# Designing a minibinder for an HTH psq-type domain

The target is an HTH psq-type domain-containing protein from Lactobacillus.

Target sequence: MKRAIRLSGDVYSIASFSKEFGYPYTKVLSLYDQGYRDQELVDKLKSEQLVIDGKTFKSLLQASQYYGIPPTTFYRYAKKGKLKKLIKRKKLLDKYDLN

Starting binder sequence: GKKKKKKKKKKKKKSLFLLFFDDDDDDDDDDAQLYLNIFYQLEEELSGNPEAAALFTALFMNLFASEDNGDYSADSFKRAAYDMAEEIKEDAQQ

Modelled complex:
């Protein structure tokens, strides 16, 4: 194991940590390469979580599941910088369903 | 309220409501095919170790974060996917 994250007696690679805790591989690796280790890495990931509508998310995938928008659609609009527009549209569709 | 019938019908088709709020023309599906090709190549390279292949598959959809990795270019994604597959492969050898 080239890179190790040690938490409470468990040892994770970047990939196994990403899977277990739900943070994107690239984010975990980036912070690890910046020198964050173990609990400091976890604390930094929590402090840099995605904030949308005052809610925090570990990843775009988690956010897409929360809003009920397919992940590929969510990623595509995030890439274009139009994620706020997509979420607003989804909320309007849901509002009319309730009316 | 007849909410369920209305929502179901509009979800299956591009609604007129969405057209009025979305004036962007977006047909960049070439990146989607590239991402799928990368997935199939790397998953097959890992297929000799089912646990490694399963781990890679589980992580592939969550590969990029949002605003911290604002560059979603095909090159950046490819490099990240290859790095991830290599880490998984090396860990499986130890």
């Amino acid at each position: 194991m080239k890179r190790a994250i040690r938490l409470s007696g468990d040892v994770y690679s970047i990939a196994s940590f990403s899977k277990e805790f739900g943070y994107p591989y690239t984010k975990v690796l980036s912070l690890y390469d910046q020198g964050y280790r173990d609990q400091e890495l976890v604390d930094k990931l929590k402090s840099e979580q995605l904030v949308i509508d005052g809610k925090t998310f570990k990843s775009l995938l988690q956010a897409s599941q929360y809003y009920g928008i397919p992940p590929t659609t969510f990623y595509r609009y995030a890439k274009k910088g139009k994620l706020k527009k997509l979420i607003k549209r989804k909320k309007l569709l849901d509002k009319y369903d309730l009316n | 309220g007849k909410k369920k019938k209305k929502k179901k019908k509009k979800k299956k088709k591009k609604s007129l409501f969405l057209l009025f709020f979305d004036d962007d023309d977006d047909d960049d599906d070439d990146d989607a095919q590239l991402y799928l090709n990368i997935f199939y190549q790397l998953e097959e390279e890992l297929s000799g170790n089912p646990e490694a292949a399963a781990l890679f598959t589980a992580l592939f959809m969550n590969l990029f974060a949002s605003e911290d990795n604002g560059d979603y270019s095909a090159d950046s994604f490819k490099r990240a996917a290859y790095d991830m597959a290599e880490e998984i492969k090396e860990d499986a050898q130890q």

However plausible they seem, all structures and binding effects described here are computed predictions, not measurements.

## Binder helices 3 and 4

Problem: In the starting binder, L63 on helix 3 rests against target Y25. What is the expected binding outcome of L63M?

Solution: Probably improved binding, and this mutant becomes the best design so far. M63 only grazes target Y25 and T26, but the binder repositions: its D83 gains a salt bridge to target R3, while contacts with target P24 and K27 lapse. The flexible, unbranched methionine may let the whole binder settle more comfortably.

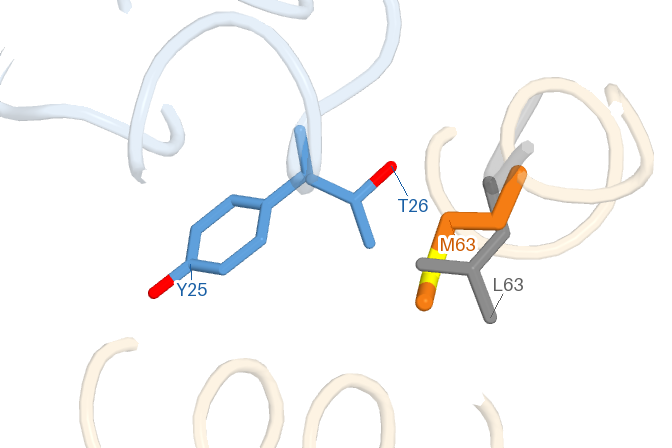
Close-up of L63M, with the old side chain in gray, the new one in orange, and target Y25 and T26 in blue. In every panel, a dashed line is a polar contact in that particular model; the discussion ignores those that don't recur across predictions.

Problem: Binder G70, on helix 4, makes no lasting contact with the target. Is the G70D mutant predicted to strengthen or weaken binding?

Solution: Neither; predicted binding stays about the same, and G70 is retained. Aspartate does not engage the target either, which may explain the tolerance. A shift adds contacts with target P24, Y25 and Y75, without evident benefit.

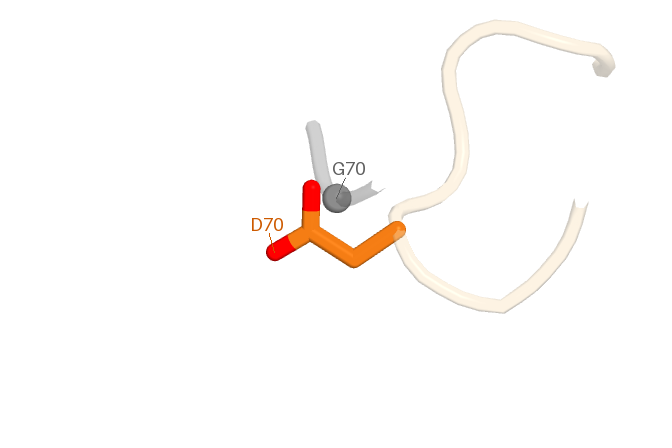
Close-up of G70D, with no target residue near enough to draw.

Problem: Binder F64, on helix 3, lies against target Y75. Explain whether F64L gains or loses predicted affinity compared with the best design so far.

Solution: It loses a great deal of predicted affinity and is dropped. The mutant cannot be placed reliably on the target. Leucine is still hydrophobic, so the size or flat face of the phenyl ring may matter beside the target's tyrosine.

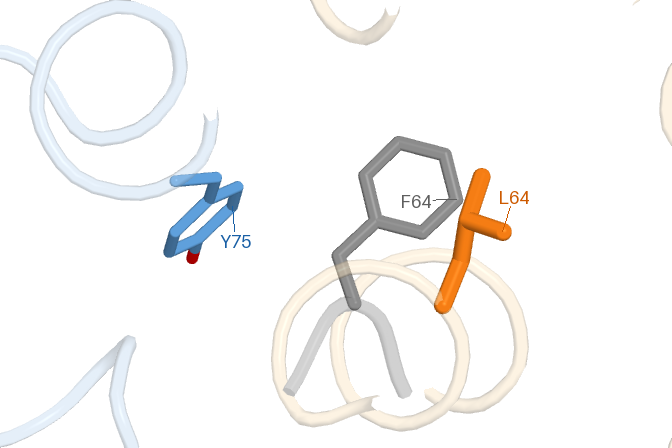
Close-up of F64L beside target Y75.

## An outlying loop and the face of helix 3

Problem: Binder K13, in a loop, forms a salt bridge with target D97. How is the computed thermodynamic favourability of binding affected by K13I?

Solution: Computed favourability goes down, so K13 stays. Isoleucine finds no stable partner, and the binder moves, gaining contacts with target P24, Y25 and T72 but losing interactions with G22 and Y75. Removing the charge pair may unsettle the wider interface.

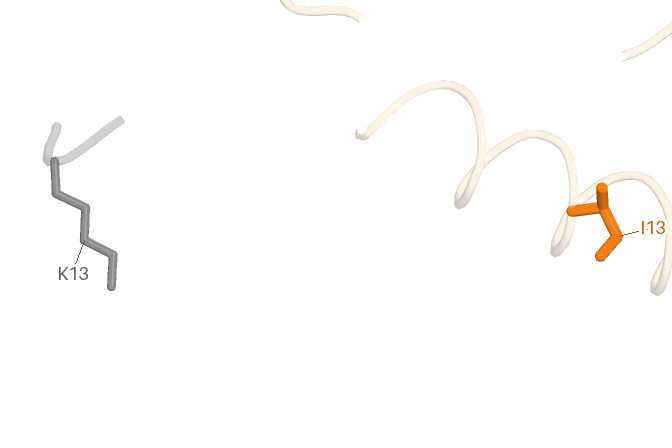
Close-up of K13I, with the old binder laid onto the new pose and no target residue near enough to draw.

Problem: Binder N62, on helix 3, hydrogen-bonds to target S59 and the backbone of target G22, and touches target L61. What is the expected binding outcome of N62V?

Solution: Probably greatly diminished binding, and the mutation is discarded. No dependable bound arrangement emerges. Valine's side chain cannot form hydrogen bonds, so it likely removes a polar link to separate stretches of the target. Its branching also suits helices poorly.

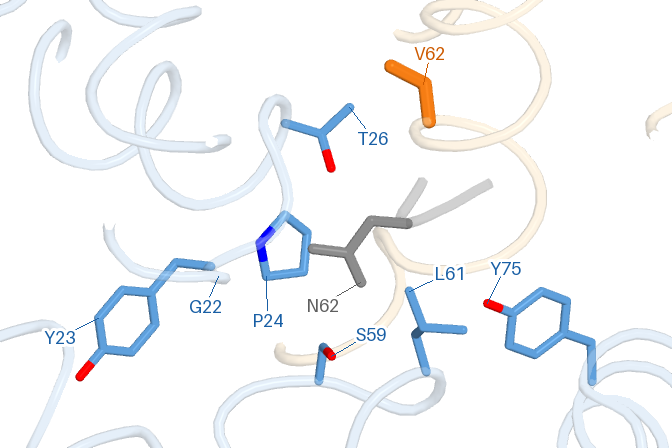
Close-up of N62V laid onto the earlier design's pose, among target residues including G22, S59 and L61.

Problem: Binder F64 still leans on target Y75. Is the F64H mutant predicted to strengthen or weaken binding?

Solution: It is predicted to weaken it sharply, and F64 remains. The mutant's placement is uncertain. Histidine keeps a ring but is smaller and more polar. Taken with F64L, this suggests that neither a ring nor hydrophobicity alone is enough in this version of the binder.

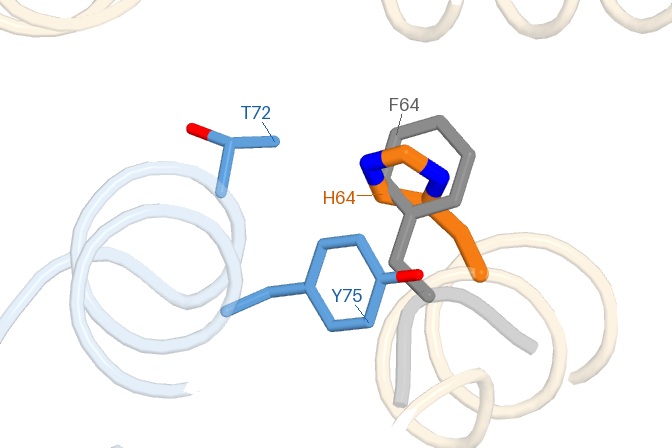
Close-up of F64H with target T72 and Y75.

## Helix 5 and the binder's N-terminal region

Problem: Binder E90, on helix 5, pairs with target K2 in the starting design but has no persistent partner in the best design so far. Explain whether E90K gains or loses predicted affinity.

Solution: Predicted affinity falls steeply, and E90 is kept. There is no trustworthy bound structure, and no broken contact accounts for the loss. One possibility is that the new positive charge repels the target's basic N-terminus around K2.

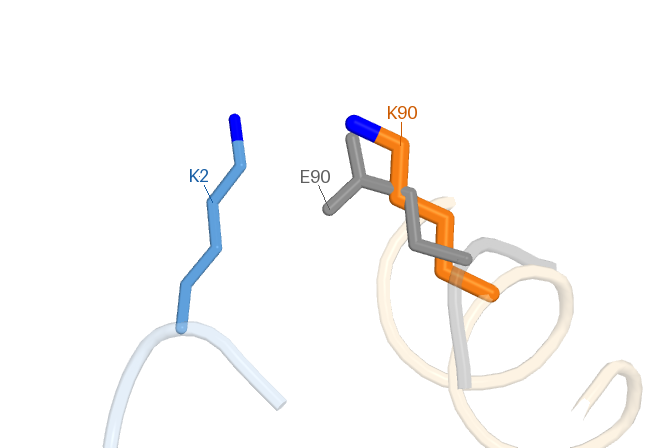
Close-up of E90K laid onto the earlier design's pose, with target K2.

Problem: Binder A80, on helix 5, lightly brushes target Y25 and T26. How is the modelled thermodynamic favourability of binding affected by A80L?

Solution: It goes down in the model, so alanine stays. Leucine presses against target T26, and the binder shifts, adding contacts with target P24, Y25 and L60. However, the backbone of binder M61 loses its hydrogen bond to target Y75. The extra bulk may push the binder into a less suitable position.

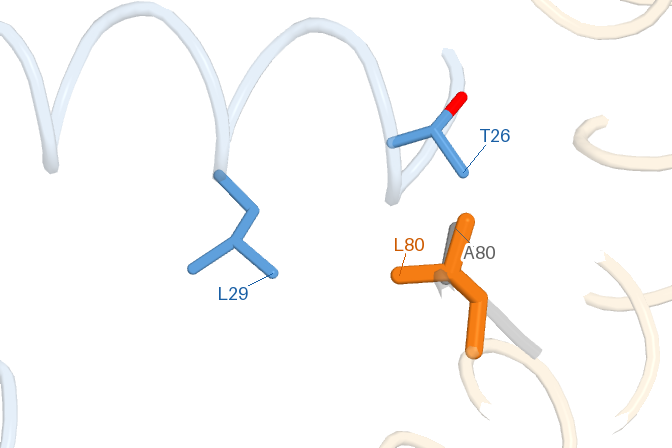
Close-up of A80L with target T26 and L29.

Problem: Binder D22, in a loop, makes only glancing contact with target K85. What is the expected binding outcome of D22F?

Solution: Probably unchanged binding, and the mutation is not carried forward. Phenylalanine finds no regular contact. The aspartate apparently contributes little here, and a hydrophobic ring adds nothing without a surface to cover.

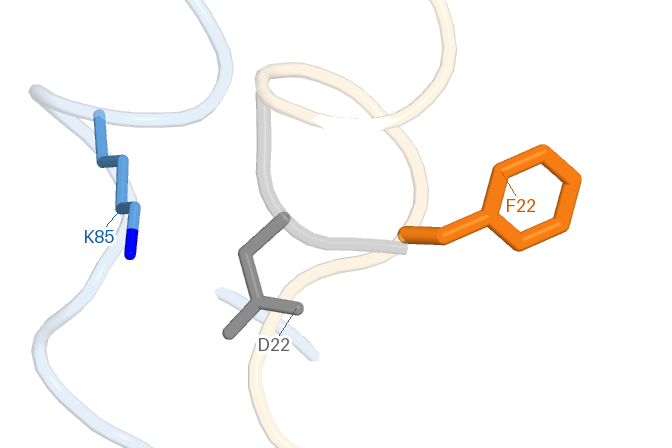
Close-up of D22F with target K85.

Problem: Binder K13 retains its salt bridge from the loop to target D97. Is the K13Y mutant predicted to strengthen or weaken binding?

Solution: It is predicted to weaken it severely and is set aside. The binder's position on the target becomes unclear. Tyrosine, like isoleucine, lacks a positive charge, which supports the idea that pairing with target D97 matters.

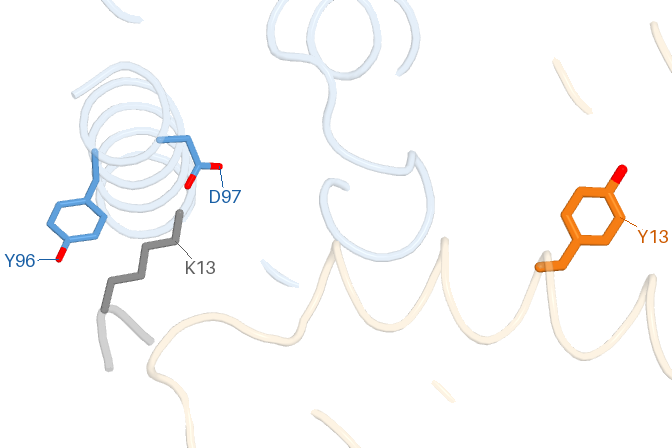
Close-up of K13Y laid onto the earlier design's pose, with target Y96 and D97.

Problem: Binder L16, on helix 1, does not consistently touch the target. Explain whether L16Q gains or loses predicted affinity compared with the best design so far.

Solution: Neither; predicted affinity is about conserved, and L16 stays. Glutamine is likewise unengaged. The binder shifts, gaining contacts such as those with target P24 and L50 and losing others, including the hydrogen bond to target Y75. These exchanges may roughly cancel.

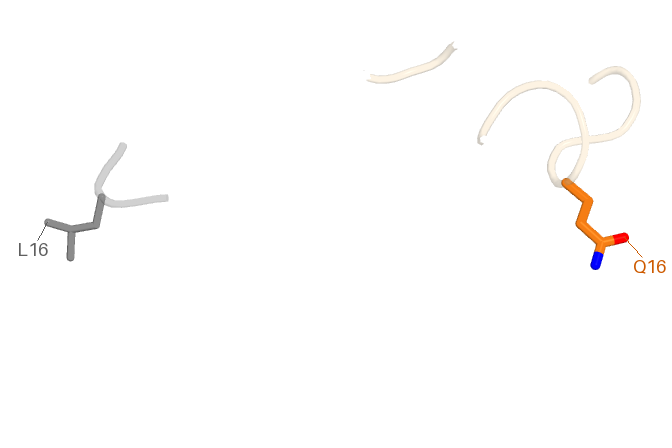
Close-up of L16Q, with the old binder laid onto the new pose and no target residue near enough to draw.

Problem: Binder M84, on helix 5, nestles against target Y25. How is the predicted thermodynamic favourability of binding affected by M84Y?

Solution: Predicted favourability drops a long way, and M84 is retained. No convincing complex emerges. A broad, rigid ring probably cannot fit where the slender methionine bends against the target's tyrosine.

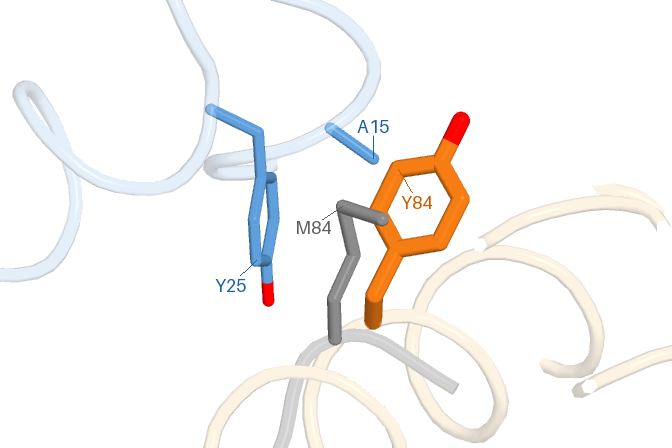
Close-up of M84Y with target A15 and Y25.

## The target-facing sides of helices 3 and 5

Problem: Binder A58, on helix 3, just reaches target K19. What is the expected binding outcome of A58E?

Solution: Probably improved binding, and A58E joins L63M in the best design so far. Glutamate lies along target K19 and forms a salt bridge with it. The binder also shifts, gaining contacts with target P24 and Y25 while giving up the hydrogen bond to target Y75. The new charge pair is the likeliest source of the gain.

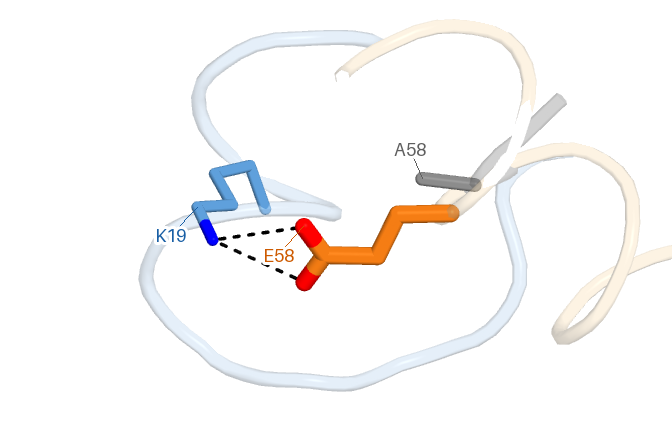
Close-up of A58E with target K19.

Problem: Binder A65, on helix 3, has only faint contact with target L60 and Y75. Is the A65W mutant predicted to strengthen or weaken binding?

Solution: It is predicted to strengthen it, and A65W is added to the best design so far. Tryptophan spreads across target L61, P71, T72 and Y75, although binder N62 loses touch with target P24. The large ring probably buries a mostly hydrophobic patch that alanine is too small to cover.

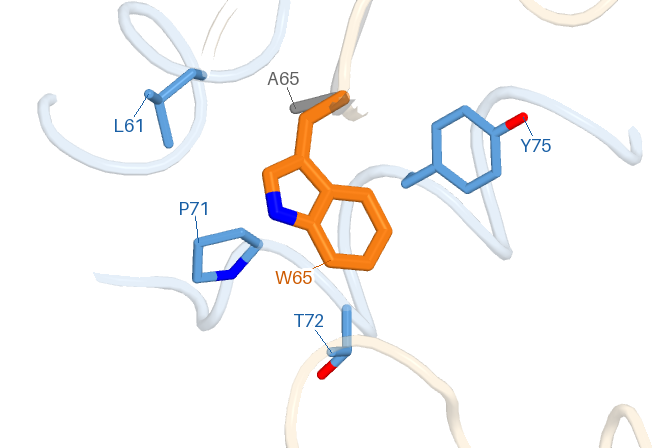
Close-up of A65W with target L61, P71, T72 and Y75.

Problem: Binder E87, on helix 5, sits against target S13, I14 and A15 and hydrogen-bonds to the backbone of I14 and A15. Explain whether E87L gains or loses predicted affinity.

Solution: It suffers a large loss of predicted affinity and is rejected. Its binding mode is unresolved. Target I14 and A15 begin a helix, where backbone NH groups need partners. A carboxylate can satisfy them, whereas leucine would probably leave them covered but unpaired.

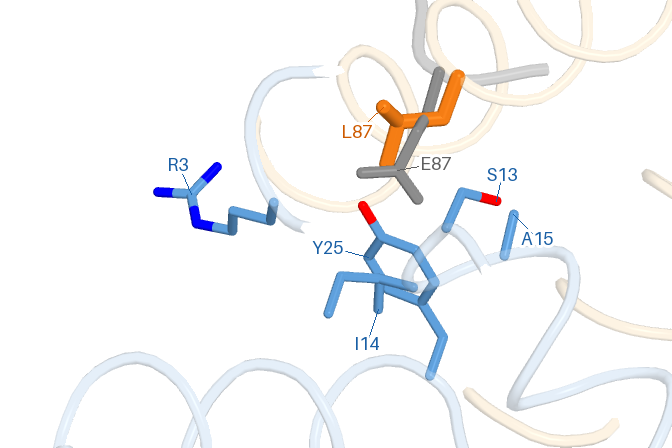
Close-up of E87L with target R3, S13, I14, A15 and Y25.

Problem: Binder M84 continues to rest on target Y25. How is the computed thermodynamic favourability of binding affected by M84R?

Solution: Computed favourability goes down sharply, so methionine stays. The mutant has no reliable placement. Arginine is flexible but would bring a charge into a largely nonpolar contact. Together with M84Y, this suggests a site suited to a slim, uncharged side chain.

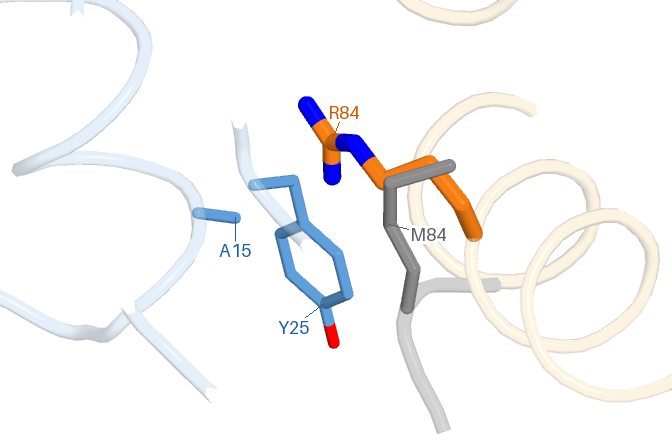
Close-up of M84R with target A15 and Y25.

Problem: With W65 beside it, binder F64 now only skims target Y75. What is the expected binding outcome of F64D?

Solution: Probably diminished binding, and F64 is kept. In a shifted complex, aspartate touches target P24 and its backbone hydrogen-bonds to target T26, while binder D83 bonds to target Y25. However, binder M63 leaves target Y25, and binder W65 loses target L61 and P71. Phenylalanine may help position helix 3. The loss is milder than with F64L or F64H, but those mutants lack E58 and W65, so they are not directly comparable.

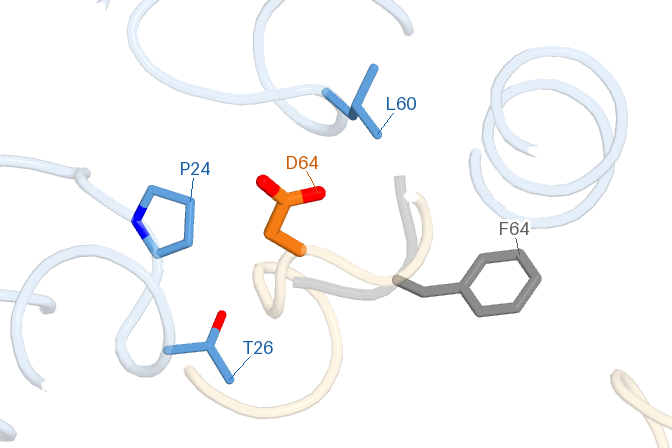
Close-up of F64D, with the old binder laid onto the new pose, showing target P24, T26 and L60.

Problem: Binder M63, on helix 3, now fits against target Y25 and T26. Is the M63F mutant predicted to strengthen or weaken binding?

Solution: It is predicted to weaken it greatly, and M63 remains. Phenylalanine contacts target P24 as well as Y25 and T26, so the contacts alone do not explain the loss. Because methionine fares better than both leucine and phenylalanine, flexibility may matter more here than bulk.

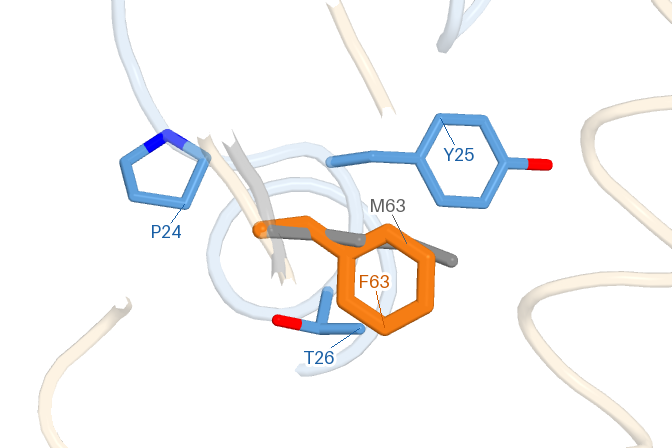
Close-up of M63F with target P24, Y25 and T26.

## The whole interface

The best design overall carries L63M, A58E and A65W. It is predicted to bind far better than the starting design, and its interface is modelled with confidence.

Final binder sequence: GKKKKKKKKKKKKKSLFLLFFDDDDDDDDDDAQLYLNIFYQLEEELSGNPEAAALFTELFMNMFWSEDNGDYSADSFKRAAYDMAEEIKEDAQQ

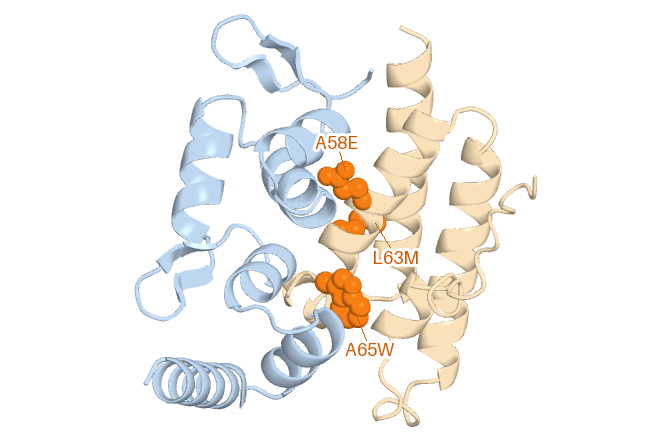
The whole final complex, with the target in pale blue, the binder in pale orange, and side chains that differ from the start as orange spheres.

## What this target wants from a binder

The predictions favour an interface carried by binder helices 3 and 5. On helix 3, they favour an acidic residue at 58 for target K19, and asparagine at 62 to hydrogen-bond with target G22 and S59. Flexible methionine at 63 suits target Y25 and T26, phenylalanine is preferred at 64, and a large aromatic at 65 covers target L61, P71, T72 and Y75.

On helix 5, they favour methionine at 84 against target Y25 and glutamate at 87 for the backbone of target I14 and A15. Binder position 80 is best kept small and 90 acidic. Lysine is preferred at binder position 13, although its salt bridge is not among the final contacts.

The predictions argue against replacing hydrogen-bonding anchors with hydrophobic residues, putting rigid rings at binder positions 63 or 84, and placing positive charge at 84 or 90. The mutations tried at 16, 22 and 70 make little difference. Extra contacts alone do not ensure better predicted binding; each side chain also needs a shape and chemistry that suit the target surface it faces.